Nanobody mutations against a Coprobacillaceae HNH protein

The target is an HNH endonuclease domain-containing protein from Coprobacillaceae, possibly just one domain of it. The site combines its N-terminal loop, a short strand and a helix bearing both charged and hydrophobic side chains.

Target: MQEGKIIDFYTGDILEQNDISLDHVIPWSFMYSDDIWNLVITSKSVNSKKSNSIPSEETIKKLEIRNKELLDILKEGNKYYQELKLAIKNDYVQKFYISYKL

Starting nanobody: QWQLVESGGGLVQAGGSLRLSCTASGFPISYVLVAWYRQTAGNEREWVAFISTSGSTMYAKSVKGRFTISRDNAKNTVYLQMNSLKPEDTAVYYCATILVGTVPPDRPAYWGQGTPVTVSS

Predicted starting complex, target first:
Amino acid sequence: MQEGKIIDFYTGDILEQNDISLDHVIPWSFMYSDDIWNLVITSKSVNSKKSNSIPSEETIKKLEIRNKELLDILKEGNKYYQELKLAIKNDYVQKFYISYKL
Amino acid sequence: QWQLVESGGGLVQAGGSLRLSCTASGFPISYVLVAWYRQTAGNEREWVAFISTSGSTMYAKSVKGRFTISRDNAKNTVYLQMNSLKPEDTAVYYCATILVGTVPPDRPAYWGQGTPVTVSS
């Protein structure tokens, strides 16, 4: 892996710096929050295609894995560490996903 | 507990072949990017190869054409097939998951314990 490259959450492709976009896996229109446990980096085109569609079970599992990987990298002094730790402990990804599908 | 466990290392003659395995437990390996790294004594770990969730592969120049990374989702395992081995390939080989979809970019997150490979001349 070439060092310093940002990788698209959905596709696994290396992203160009000018094509970076933030996406709410569970759509912002449902969550009304910008919490890191629900935010991923993807391309602008992938973000547009996703729109407000219901994330797949596979996507949700990938997000859960990403959150645990990210927490392992973050140090306790990082401003997002406690938010992410709490979200993982309380299973927010699954809880909000279930609520969103209802 | 989420783990990666490497296996398949050993002693092999130059020109020989060896296949390393990286088996995940606790999560589906198909949902993560996996890379192989190697480390010689006194040096930092050096990237060798990776396989993306889509199956795309990339190799360091020093191993391209000799090493092949692959994935078997049913066995939850990533392989590194090492052919035409050279004494310079002697190292401890590690697999790792690579963080995607966030910053810091392309950082290894979970590491295996390593499997030693010795290539004799």
């Amino acid at each position: 892996m070439q060092e310093g490259k940002i990788i698209d959450f959905y596709t696994g492709d290396i992203l160009e710096q000018n094509d970076i976009s933030l996406d709410h896996v569970i759509p912002w229109s449902f969550m009304y929050s910008d919490d890191i446990w629900n935010l991923v980096i993807t391309s602008k085109s992938v973000n547009s295609k996703k729109s407000n569609s219901i994330p797949s079970e596979e996507t949700i599992k990938k997000l859960e894995i990403r959150n645990k990987e990210l927490l392992d990298i973050l140090k306790e002094g990082n401003k997002y560490y406690q938010e992410l730790k709490l979200a993982i402990k309380n299973d927010y990804v699954q809880k909000f996903y279930i609520s969103y599908k209802l | 507990q989420w783990q990666l466990v490497e296996s398949g290392g050993g002693l092999v003659q130059a020109g020989g072949s060896l296949r390393l395995s990286c088996t995940a437990s606790g999560f589906p390996i198909s949902y993560v990017l996996v890379a192989w790294y190697r480390q010689t004594a006194g040096n930092e770990r050096e990237w060798v190869a990776f396989i993306s969730t889509s199956g795309s592969t990339m190799y360091a120049k020093s191993v391209k054409g000799r090493f092949t990374i692959s994935r078997d989702n049913a066995k939850n395992t990533v392989y590194l097939q090492m052919n035409s081995l050279k004494p310079e390939d002697t190292a401890v080989y590690y697999c790792a998951t690579i963080l995607v979809g966030t910053v810091p970019p392309d950082r290894p997150a979970y590491w295996g314990q390593g499997t030693p490979v010795t290539v004799s001349s």

Numbering is sequential along each chain, with no antibody scheme. Every structure, gain, loss and neutral result here is computed, not measured. Each mutant is made from, and compared with, the best design so far.

Phe50Leu/Gly101Met is expected to hurt badly. Phe50 in CDR2 originally touches target Met1, while Gly101 in CDR3 hydrogen-bonds through its backbone to target Ile7, Ile41 and Arg66. The mutant cannot be placed reliably, and the pair does not reveal which mutation is responsible.

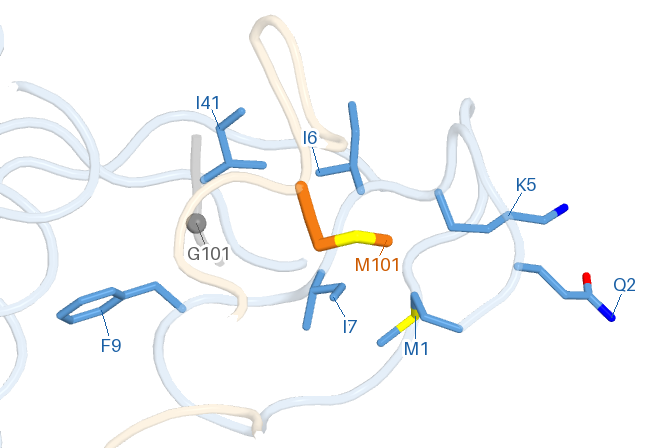
Gly101Met overlaid on the earlier pose, with the old residue gray, the new orange, and target residues including Ile7 and Ile41 blue. Dashes in these pictures mark polar contacts in a single prediction; only those that persist from model to model count as bonds in the text.

Tyr31Asp/Phe50Ile should also hurt severely, and leaves no trustworthy pose. Tyr31 in CDR1 normally lies against target Glu58, Lys61, Lys62 and Ile65. A short aspartate probably cannot cover that helical surface, though losing the Phe50 ring may matter too.

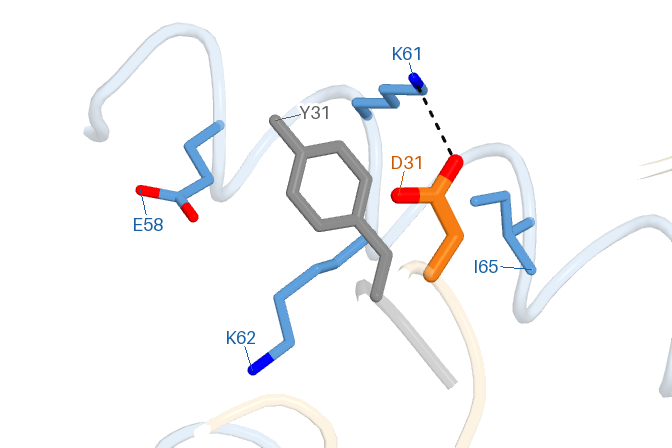
Tyr31Asp with target Glu58, Lys61, Lys62 and Ile65.

Thr53Tyr, in CDR2, is expected to help and is carried forward. Threonine only grazes target Thr11 and Gly12, whereas tyrosine rests against both, suggesting that the ring fills a gap. Elsewhere, binder Val103 gains contact with target Ile6, and binder Tyr110 a hydrogen bond to target Asp72.

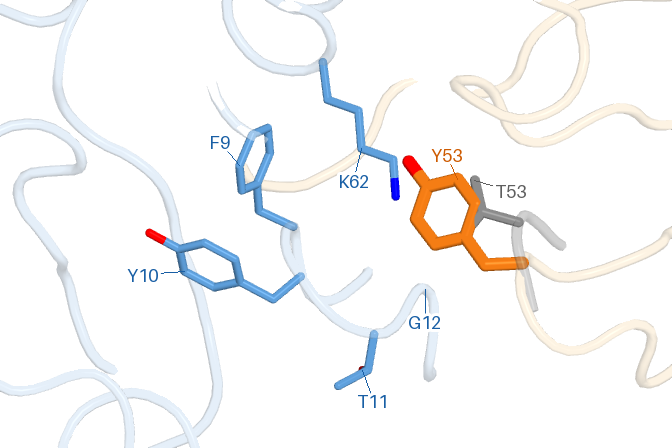
Thr53Tyr with target Phe9 through Gly12 and Lys62.

Val103Ala, in CDR3, is predicted to make little difference, so valine stays. Alanine largely gives up target Ile6, a contact that therefore seems dispensable.

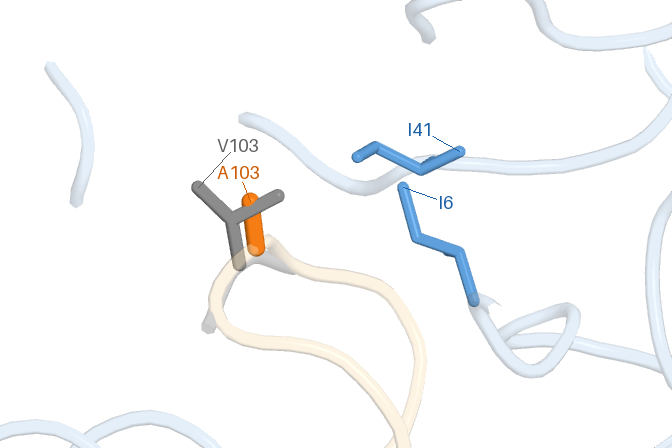
Val103Ala with target Ile6 and Ile41.

With Gly101Ile, expect serious harm. No dependable pose remains, probably because a branched side chain cannot fit where glycine brings its backbone up to target Ile7 and Ile41.

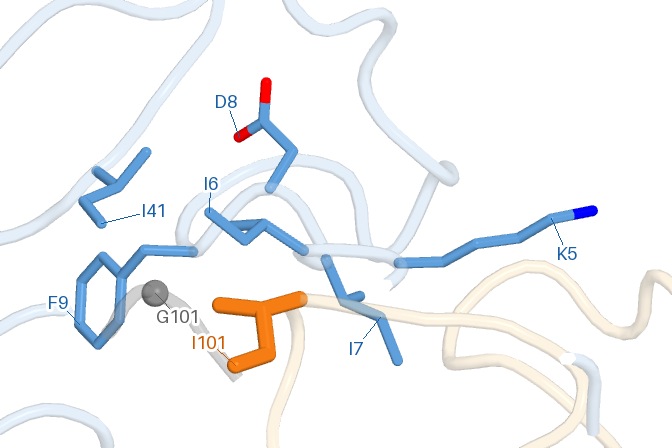
Gly101Ile overlaid on the earlier pose near target Ile7, Phe9 and Ile41.

Val32Asn/Asp106Tyr is expected to hurt. Position 32 in CDR1 only skims the target helix either way. Tyr106 in CDR3 keeps the backbone bond to target Lys5 but trades packing there for Gln2. These modest shifts do not clearly explain the loss.

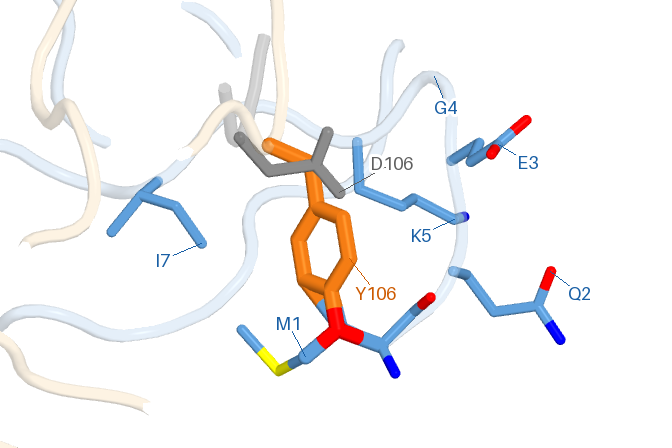
Asp106Tyr with target Met1 through Lys5 and Ile7.

Leu33Trp, in CDR1, is predicted to hurt. Tryptophan keeps target Ile7 and adds Gly12, but binder Tyr53, Val100 and Val103 lose target Thr11, Phe9 and Ile6, respectively. The extra bulk appears to displace its neighbours.

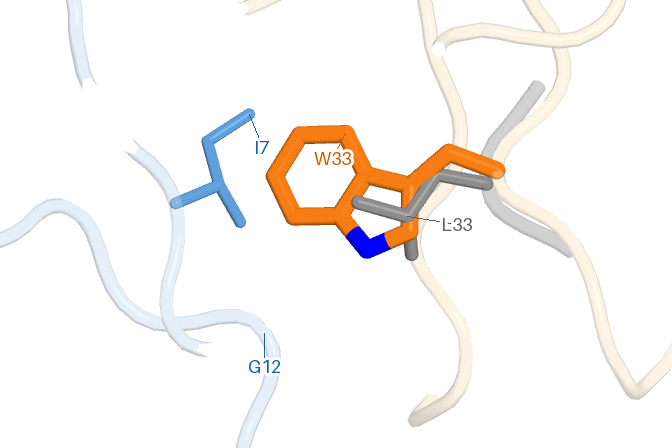
Leu33Trp with target Ile7 and Gly12.

Gly101Met alone is expected to hurt greatly. The pose becomes unreliable even with binder Phe50 intact, suggesting that a flexible side chain also obstructs glycine's close backbone approach.

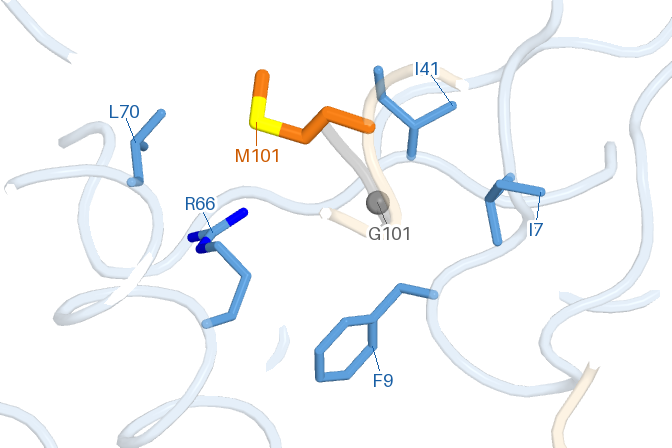
Gly101Met with target Ile7, Phe9, Ile41, Arg66 and Leu70.

The CDR3 pair Thr102Asn/Tyr110Phe should hurt. Asparagine keeps target Leu70 but loses Arg66. Phenylalanine lacks the hydroxyl for bonding to target Asp72 and no longer sits steadily against it or Glu69. Either loss could contribute.

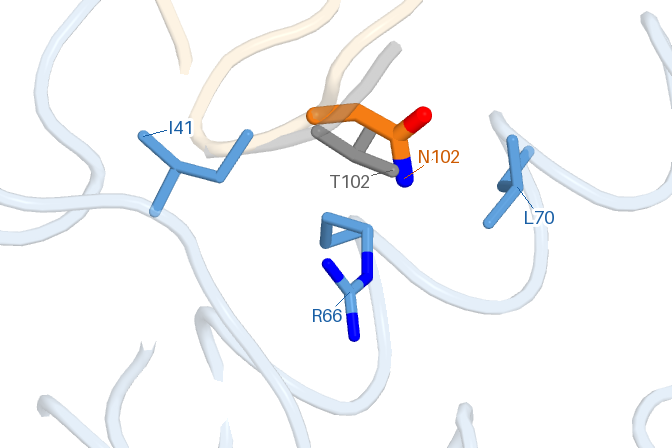
Thr102Asn with target Ile41, Arg66 and Leu70.

Thr102Ile/Val103Ile is expected to be roughly neutral and is not kept. Ile102 adds target Ile36 and Leu39, but Ile103 leaves target Ile6, and binder Gly101 loses its bond to target Ile7. The new hydrophobic packing may simply offset those losses.

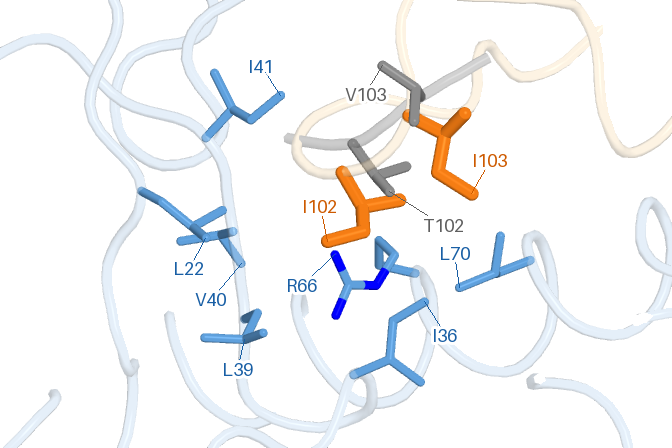
Thr102Ile/Val103Ile with target Ile36, Leu39, Arg66 and Leu70.

For Leu33Phe, the prediction is that it hurts. Like tryptophan, phenylalanine reaches target Gly12 at the cost of neighbouring packing on target Thr11, Phe9 and Ile6. Binder Tyr53 gains a bond to the target Phe9 backbone, yet both rings seem too bulky for position 33.

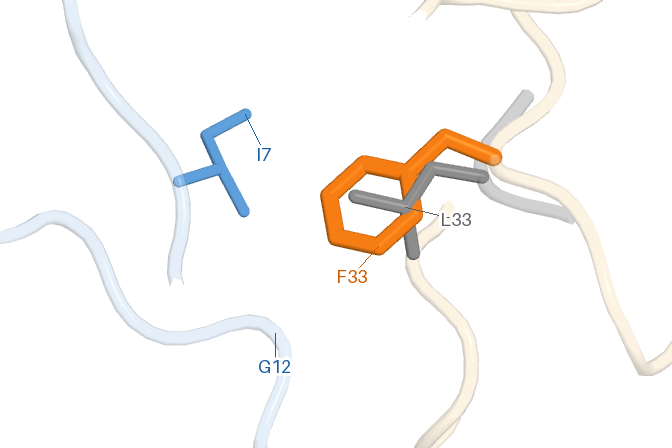
Leu33Phe with target Ile7 and Gly12.

Val100Gly, in CDR3, is expected to hurt. Valine nestles against target Ile7 and Phe9, which glycine hardly reaches. New contacts elsewhere apparently cannot replace that hydrophobic fit.

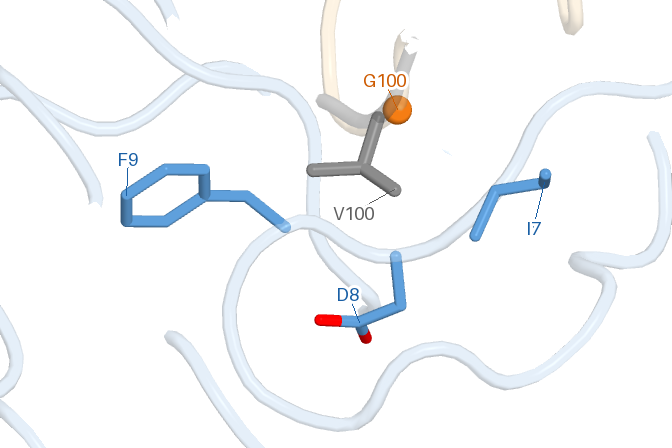
Val100Gly with target Ile7, Asp8 and Phe9.

Leu99Gln/Asp106Gln, both in CDR3, should hurt as well. Leu99 spans target Arg66, Glu69, Leu70 and Ile73, but polar glutamine retains only Leu70 and Ile73. Gln106 loses its packing on the target's N-terminal loop and the Lys5 backbone bond, so both sides of the site loosen.

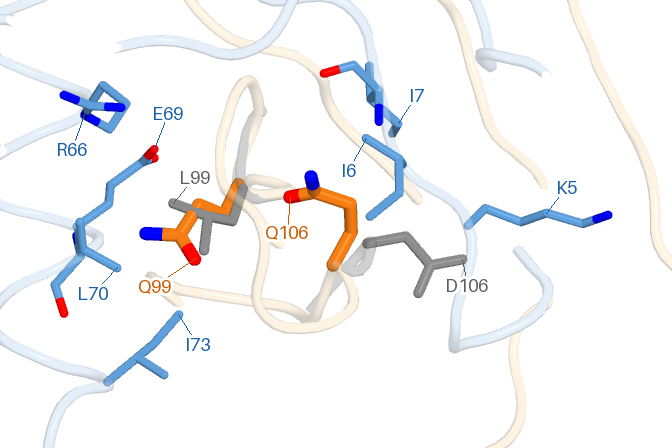
Leu99Gln/Asp106Gln with target Lys5, Ile7, Arg66, Glu69, Leu70 and Ile73.

Thr102Ser/Arg107Glu is expected to help, and both CDR3 mutations are kept. Serine hydrogen-bonds to target Arg66 while retaining Leu70. Glu107 touches target Ile73 as arginine did, so contacts do not explain what reversing the charge does. Binder Asp106 moves its bonding from target Lys5 to the Glu3 and Gly4 backbone, and framework Tyr37 bonds to target Met1, although binder Tyr110 loses its bond to target Asp72. Neither mutation can be credited alone.

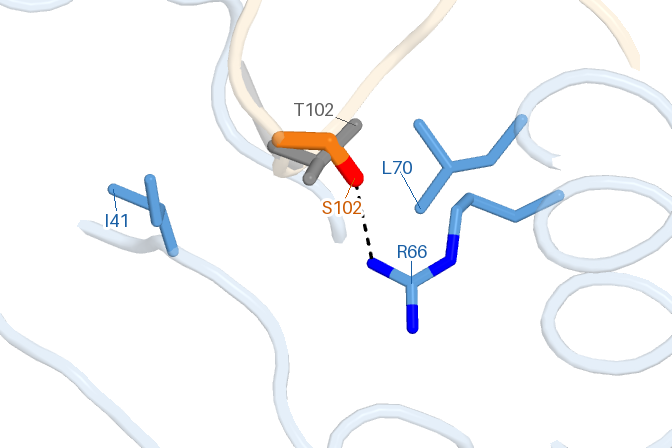
Thr102Ser with target Ile41, Arg66 and Leu70.

Asp106His is predicted to hurt a great deal. Aspartate touches target Met1 and Ile7 and bonds to the Glu3 and Gly4 backbone, while histidine merely brushes Glu3. A compact carboxylate probably suits this loop's backbone amides better than a ring does.

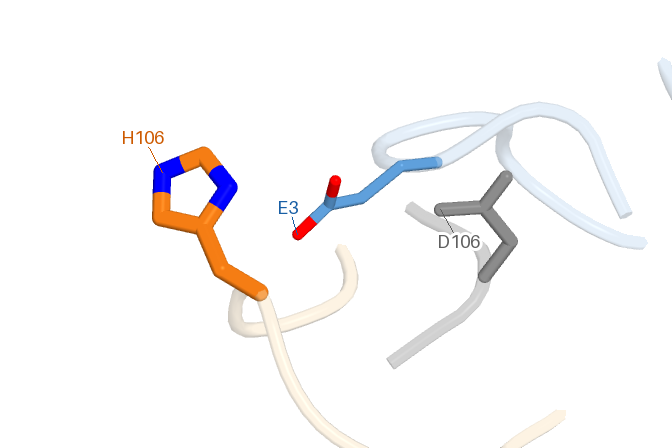
Asp106His near target Glu3, with the old binder overlaid on the new pose.

Expect Ser30Tyr, in CDR1, to hurt. Both side chains scarcely reach target Lys62, so the contacts offer no explanation.

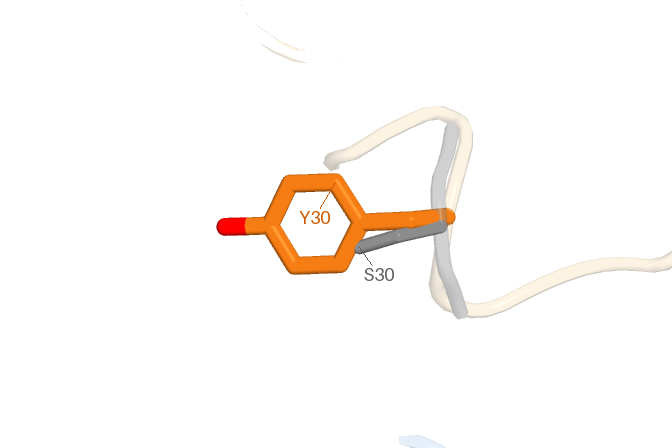
Ser30Tyr, with no target residue close enough to draw.

Ser102Asn/Asp106Val is expected to hurt heavily. Asn102 loses the hydrogen bond to target Arg66. Val106 pairs its backbone with target Lys5 but gives up Met1 and the bonds to Glu3 and Gly4. Lost polar contacts at either position may be responsible.

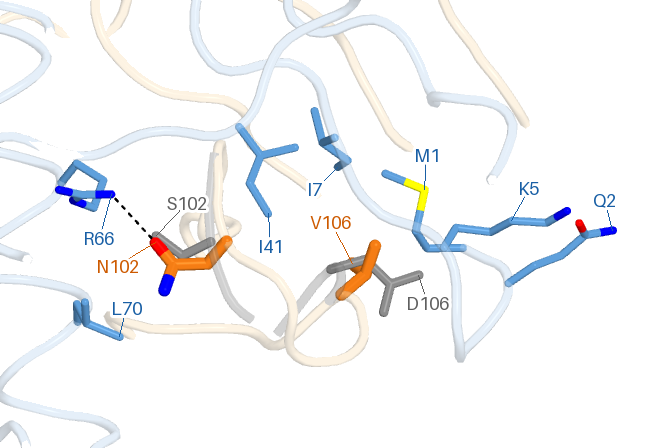
Ser102Asn/Asp106Val with target Met1, Lys5, Ile7, Arg66 and Leu70.

Pro105Gly, in CDR3, should help and is kept. Glycine surrenders most of proline's contact with target Gly4, Lys5 and Ile6, but neighbouring binder Asp106 gains packing and hydrogen bonds with target Lys5. Removing proline's constraint plausibly lets the aspartate settle more closely.

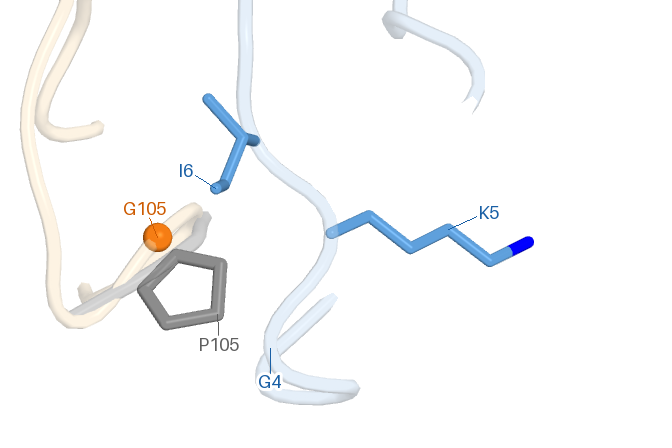
Pro105Gly with target Gly4, Lys5 and Ile6.

The best design overall is Thr53Tyr/Thr102Ser/Pro105Gly/Arg107Glu. It is predicted to be far better than the start, with a confidently modelled interface.

Final nanobody: QWQLVESGGGLVQAGGSLRLSCTASGFPISYVLVAWYRQTAGNEREWVAFISYSGSTMYAKSVKGRFTISRDNAKNTVYLQMNSLKPEDTAVYYCATILVGSVPGDEPAYWGQGTPVTVSS

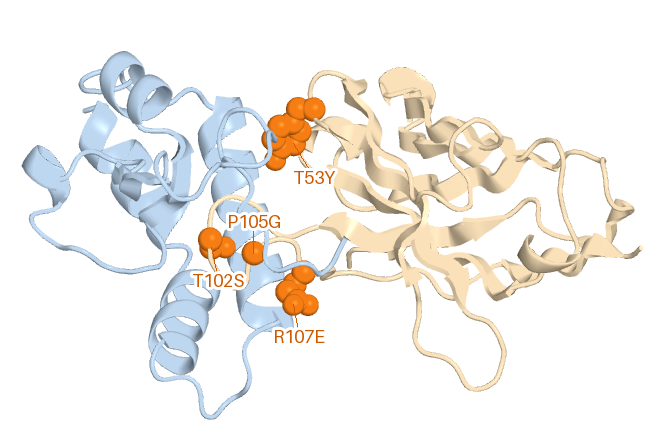
The final complex, with the target pale blue, the binder pale orange and side chains that differ from the start as orange spheres.

Against this target, the predictions favor a CDR3 that bridges the N-terminal loop and the helix. That means Gly101 for close backbone bonding, hydrophobic Val100 against target Ile7 and Phe9, and Asp106 for the loop backbone, with flexible Gly105 beside it. Outside CDR3, they favor tyrosine at 53 and leucine at 33. Binder Tyr31, Leu99 and Tyr110 cover the helix with aromatic or aliphatic side chains, although the evidence for these, as for Ser102 and Glu107, comes only from paired mutations. The predictions argue against bulk at 101, aromatic rings at 30 or 33, stripping the side chain from 100, and replacing Asp106.